Editing a nanobody against a Mos1 transposase HTH domain-containing protein

The target is the Mos1 transposase HTH domain-containing protein of Rotaria sp. Silwood2, possibly a single domain of it: MSFQLSREQFRTMILYDWKIDLTYKDSHARLVQAWGEQAPSDHTVFNWVREFQRDNFSVQDAPRLGRP

The starting nanobody, numbered sequentially rather than by an antibody scheme: QVQLQESGGGLVQAGGSLRLSCAASGITISGKLMAWYRQTPGKQRERIAIIFTNGKTKYVDSVKGRFTISRDDAKNTMYLQMNSLIPEDTAVYYCNLRELRDFKEYDFWGRGTQVTVSS

All structures and binding effects described here are computed predictions, not measurements.

1. Binder N54, in CDR2, lies against target R54 and hydrogen-bonds to its backbone. What does N54I do? The variant is predicted to bind far worse than the starting design, which remains the running best. No reliable binding arrangement emerges, perhaps because a greasy side chain suits this polar spot poorly.

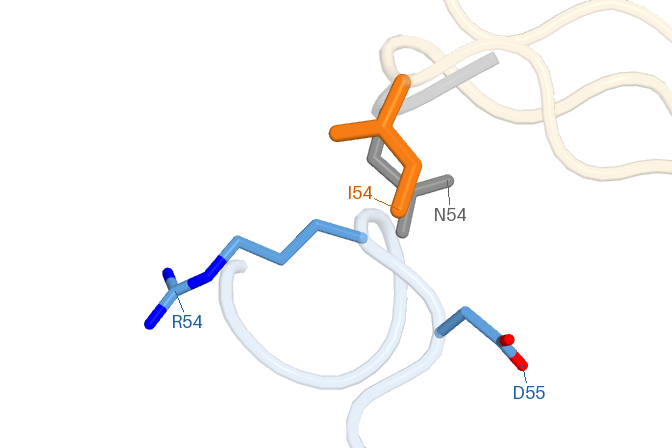
N54I overlaid on the earlier pose, with the old side chain gray, the new one orange, and target R54 and D55 blue. Dashes in these pictures mark polar contacts in a single prediction; the description keeps to bonds found in a majority of the models.

2. Binder L33, in CDR1, touches target Q53, while binder F52, in CDR2, spans target W18, Q53, R54, D55 and F57. How do L33V and F52K fare together? Predicted binding is far worse, and the new contacts are uncertain. Trading a broad ring for a charge may be costly, but neither edit is tested alone.

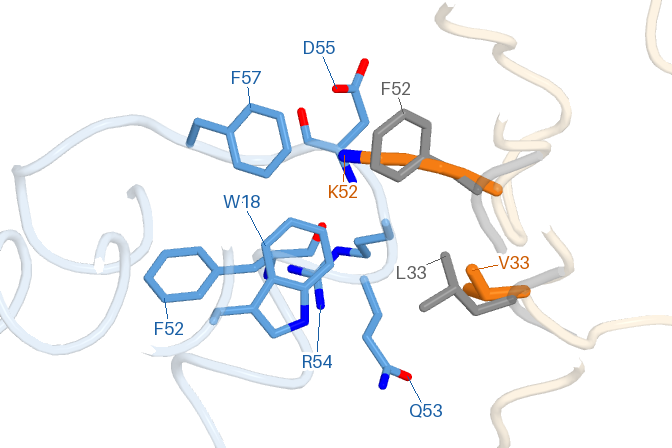
L33V and F52K overlaid on the earlier pose, near target W18, Q53 and F57.

3. Binder T53 rests on target Q53 and hydrogen-bonds to its backbone, partly through its own backbone. What follows from T53R? The nanobody is expected to bind much worse and cannot be placed with confidence. Arginine may be too bulky where the chains approach so closely.

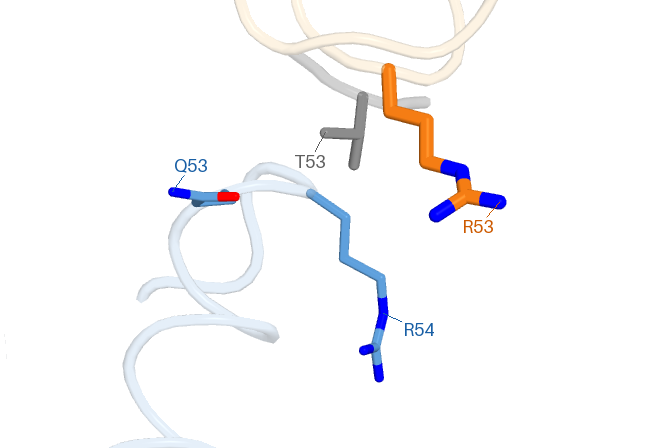
T53R overlaid on the earlier pose, beside target Q53 and R54.

4. Binder I50, in CDR2, sits against target W18. Does I50L matter? Predicted binding is about the same, so I50 stays. Leucine only grazes W18, and binder K58 loses its salt bridge to target D55, which suggests that neither contact is decisive here.

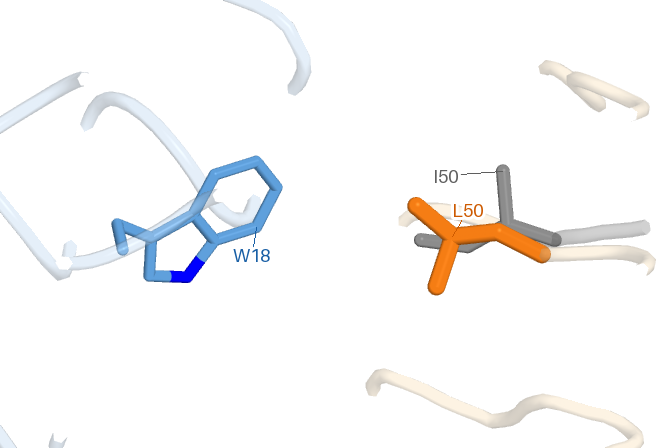
I50L beside target W18.

5. What happens when N54Q lengthens the binder side chain that hydrogen-bonds to the backbone of target R54? The variant is predicted to bind about as well as the running best and is not kept. Glutamine still touches R54 but loses the hydrogen bond, so polarity may matter more than that particular bond.

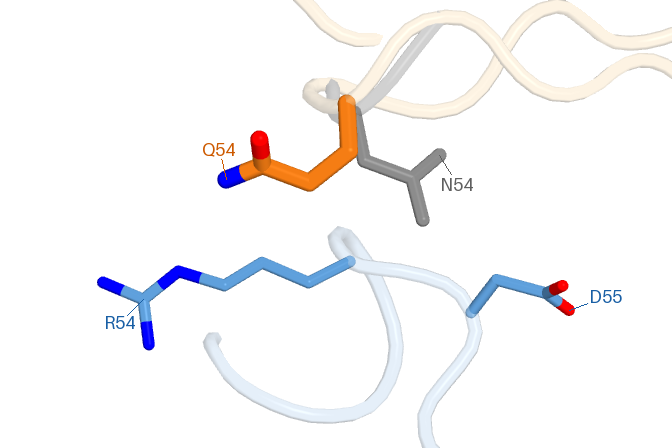
N54Q beside target R54 and D55.

6. T53A trims the binder threonine that contacts and hydrogen-bonds to target Q53. With what result? Modelled binding is worse, with no dependable pose. Alanine retains a backbone able to hydrogen-bond, so threonine's side chain probably contributes something of its own.

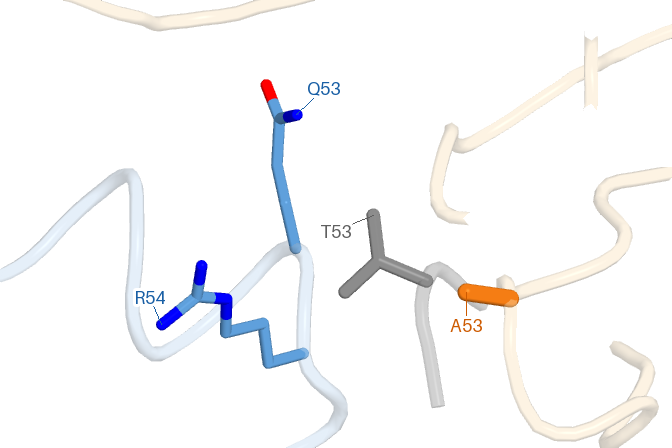
T53A beside target Q53 and R54.

7. How does N54L fare in place of the binder amide that bonds to target R54? It is predicted to bind far worse, and its placement is unresolved. Leucine is close to asparagine in size, so the likelier problem is its nonpolar character, shared with isoleucine.

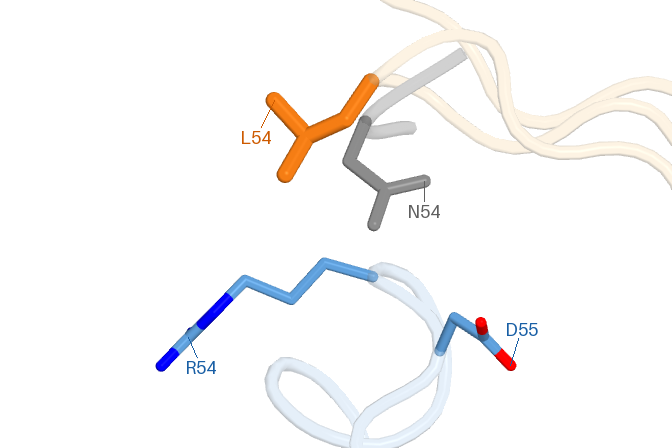
N54L overlaid on the earlier pose, beside target R54 and D55.

8. The ring of binder F52 covers target W18, F57 and Q53 through D55. What does F52N do? The prediction is for worse binding, without trustworthy contacts to inspect. A small polar amide presumably cannot replace the ring on this partly aromatic surface.

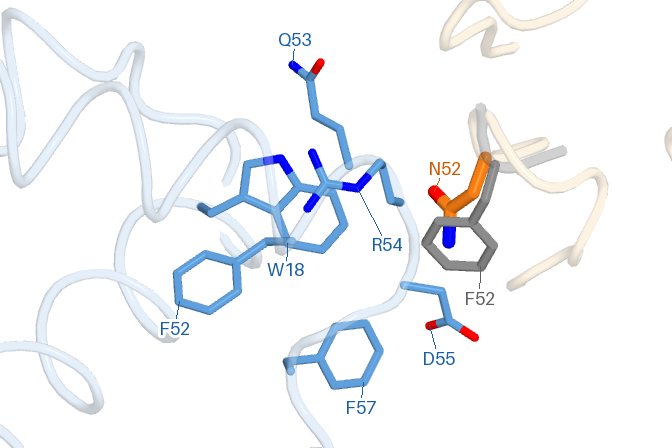
F52N among target W18, Q53, R54, D55 and F57.

9. Binder L100, in CDR3, nestles among target Y24, F46, V49, R50 and Q53. What is the effect of L100Q? This variant is expected to bind far worse and finds no convincing position. Burying an amide among largely hydrophobic neighbours would likely cost it favorable interactions with water.

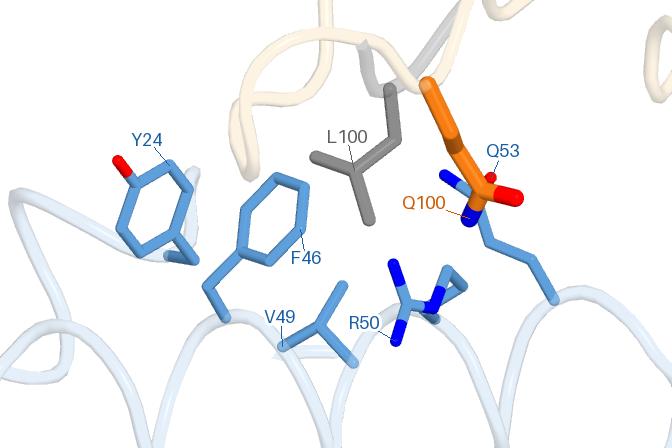
L100Q overlaid on the earlier pose, among target Y24, F46, V49, R50 and Q53.

10. Binder L33 touches target Q53, and binder F103, in CDR3, contacts target H43 and F46 while its backbone hydrogen-bonds to target Y24. What comes of L33F with F103M? The pair is predicted to bind better and becomes the running best. F33 adds target W18, while M103 keeps the old contacts and also packs against target Y24 and D42. Broader packing may outweigh the loss of binder K56's salt bridge to target D55, though neither edit can be credited alone.

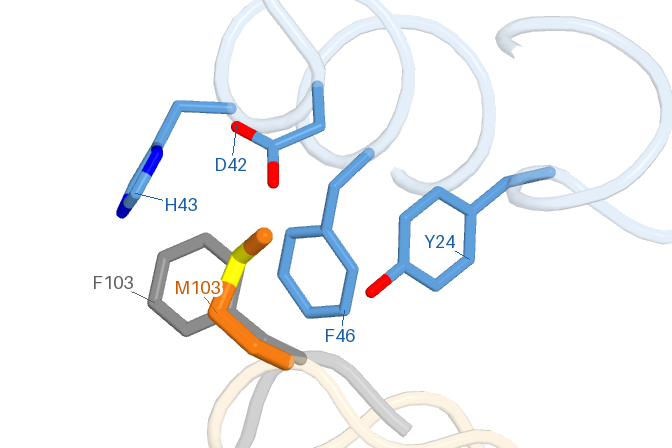
F103M among target Y24, D42, H43 and F46.

11. Binder F33 now meets target W18 and Q53, and binder F52 meets target Q53, D55 and F57. How do F33P and F52L compare? Together they are predicted to bind worse. P33 loses W18, though binder L52 and I50 pick it up. Among other shifts, binder N54 moves its hydrogen bond to target D55, and binder E105 lets go of target Y24. The smaller side chains may fill this surface less well than two aromatic rings.

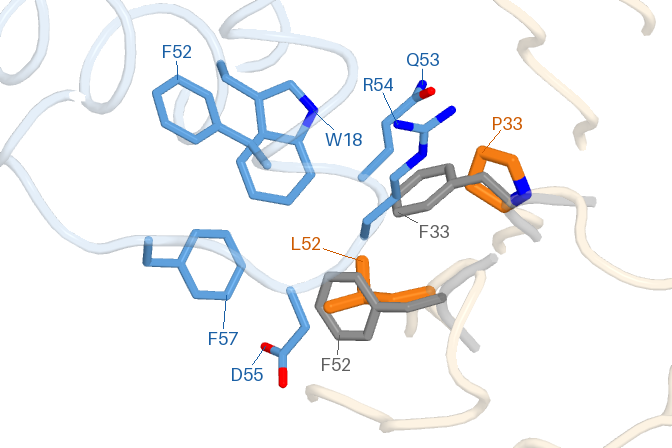
F33P and F52L near target W18, Q53, D55 and F57.

12. What if L100K replaces the binder leucine surrounded by target Y24, F46, V49, R50 and Q53? Computed binding is far worse, and no clear complex forms in the model. As with glutamine, a polar tip seems unwelcome here, and target R50 may also repel the charge.

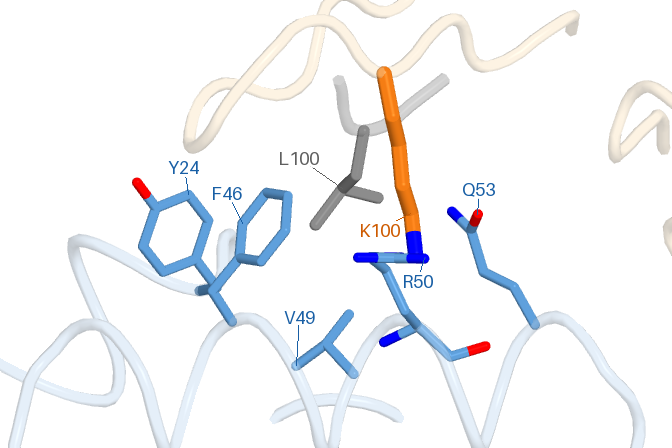
L100K overlaid on the earlier pose, near target Y24, F46, V49 and R50.

13. Binder T53 hydrogen-bonds to target Q53, and binder K58 forms a salt bridge with target D55. What do T53D and K58R bring? The variant is expected to bind worse. D53 keeps the bond between backbones and gains a salt bridge to target R54, but loses the other hydrogen bond to Q53. R58 leaves D55 and leans on target F57. The new charge pair apparently fails to repay the combined losses.

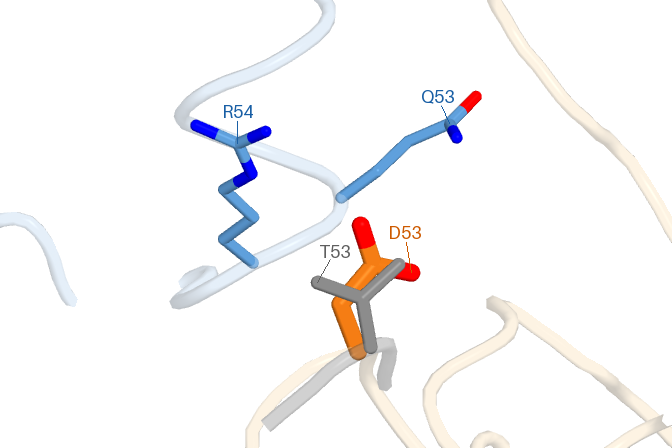
T53D beside target Q53 and R54.

14. Binder F33 lies on target W18 and Q53, while binder R98, in CDR3, forms a salt bridge with target D21. How does F33Y with R98T turn out? Predicted binding is far worse. With no reliable pose, the contacts cannot explain the drop, and this variant alone does not separate the edits.

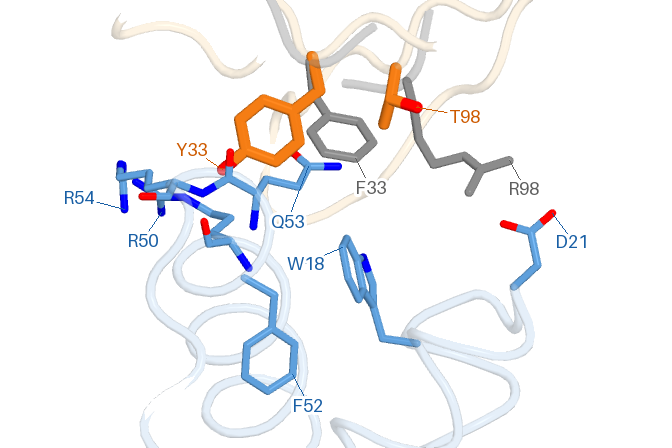
F33Y and R98T overlaid on the earlier pose, near target W18, D21 and Q53.

15. Binder E105, in CDR3, touches target T23 and Y24 and hydrogen-bonds to the Y24 backbone. What does E105R change? The nanobody is predicted to bind much worse, and its position becomes uncertain. Glutamate probably accepts a bond from a backbone NH, which arginine's side chain cannot do.

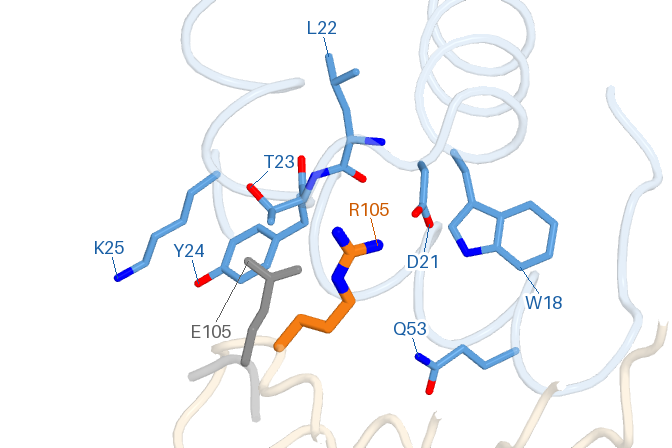
E105R overlaid on the earlier pose, near target T23, Y24 and K25.

16. Binder F52 covers target Q53, D55 and F57, and binder M103 contacts target Y24, D42, H43 and F46. What about F52R with M103H? Far worse binding is predicted, with no credible pose. Both edits put polar groups at packing sites, so either or both could be responsible.

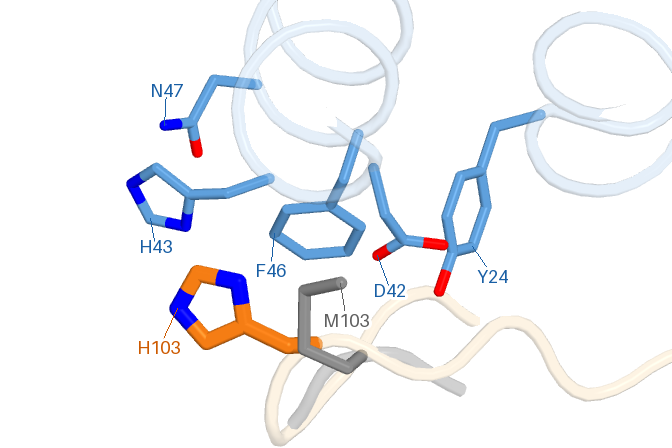
M103H among target Y24, D42, H43 and F46.

17. What does F33Y do by itself, where the binder's ring meets target W18 and Q53? Predicted binding is essentially unchanged, and F33 stays. Tyrosine keeps both contacts, and binder R47 gains a hydrogen bond to the backbone of target K19. The hydroxyl seems tolerated, which points to R98T, alone or in combination, as the trouble in variant 14.

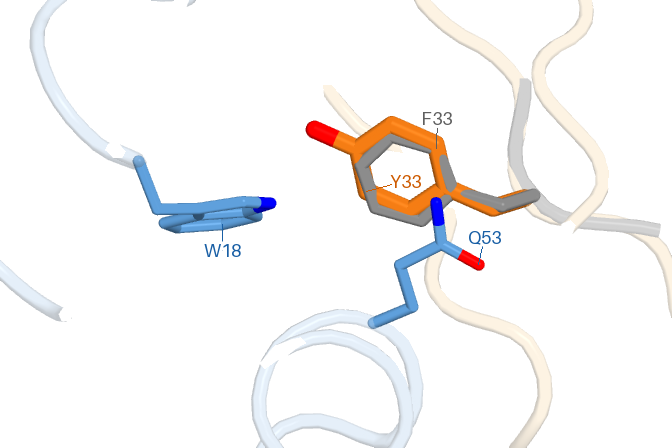
F33Y beside target W18 and Q53.

18. Binder K56, in CDR2, only brushes target D55 in the running best. How does K56N fare? It is predicted to bind better and is carried forward. Asparagine packs against D55 and hydrogen-bonds to it, so a short amide may fit this gap better than a long, flexible lysine.

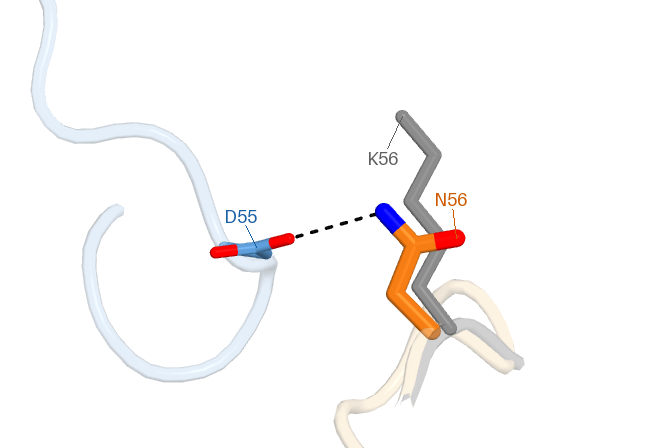
K56N beside target D55.

19. R98N replaces the binder arginine that pairs with target D21. What follows? The variant is predicted to bind better and becomes the running best. N98 gives up the salt bridge and hydrogen-bonds to target Q53. The bridge may be dispensable because binder Y37 and R47 still engage D21, and its loss alone is unlikely to explain variant 14.

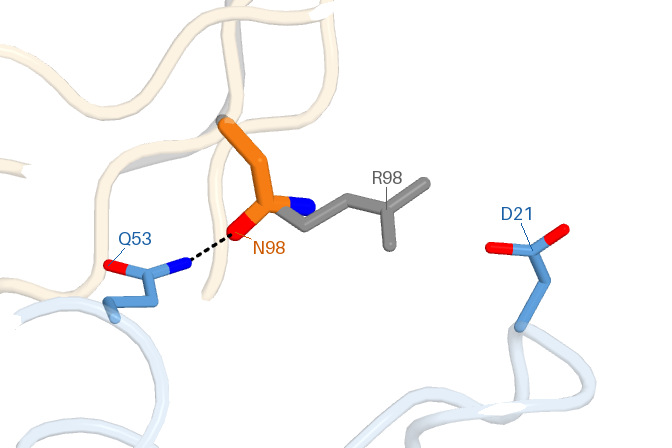
R98N with target D21 and Q53.

The best design overall carries L33F, K56N, R98N and F103M: QVQLQESGGGLVQAGGSLRLSCAASGITISGKFMAWYRQTPGKQRERIAIIFTNGNTKYVDSVKGRFTISRDDAKNTMYLQMNSLIPEDTAVYYCNLNELRDMKEYDFWGRGTQVTVSS

It is predicted to bind far better than the starting nanobody, with moderate confidence in the modelled interface.

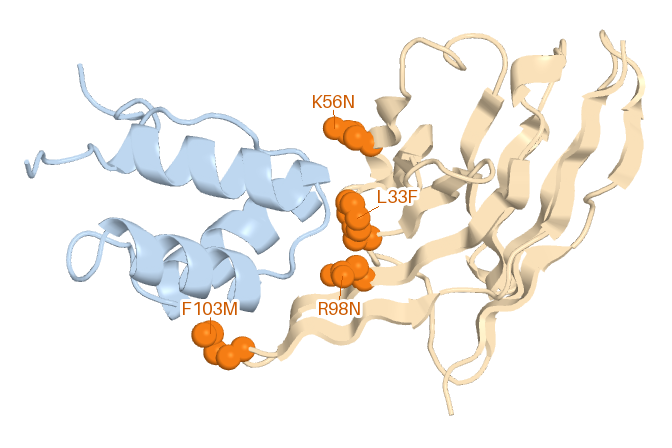
The final complex, with the target pale blue, the binder pale orange and the side chains that differ from the start as orange spheres.

Against this target, the predictions favor two packing patches supported by polar contacts. One takes hydrophobic binder L100 and M103 against target Y24, F46 and their neighbours. The other takes aromatic rings, F or Y at binder position 33 and F at 52, across target W18, Q53 and F57. The gain from F33 and M103 is seen only as a pair.

Around these patches, the predictions favor binder T53 against the backbone of target Q53, an amide at binder position 54, and asparagines at 56 and 98 to hydrogen-bond with target D55 and Q53. Binder E105 holds the backbone of target Y24, binder K58 pairs with target D55, and the unedited framework residues Y37 and R47 meet target D21. In the binder, the predictions argue against polar or charged residues at 52 and 100, branched hydrophobic ones at 54, alanine or arginine at 53, a reversed charge at 105, and probably threonine at 98.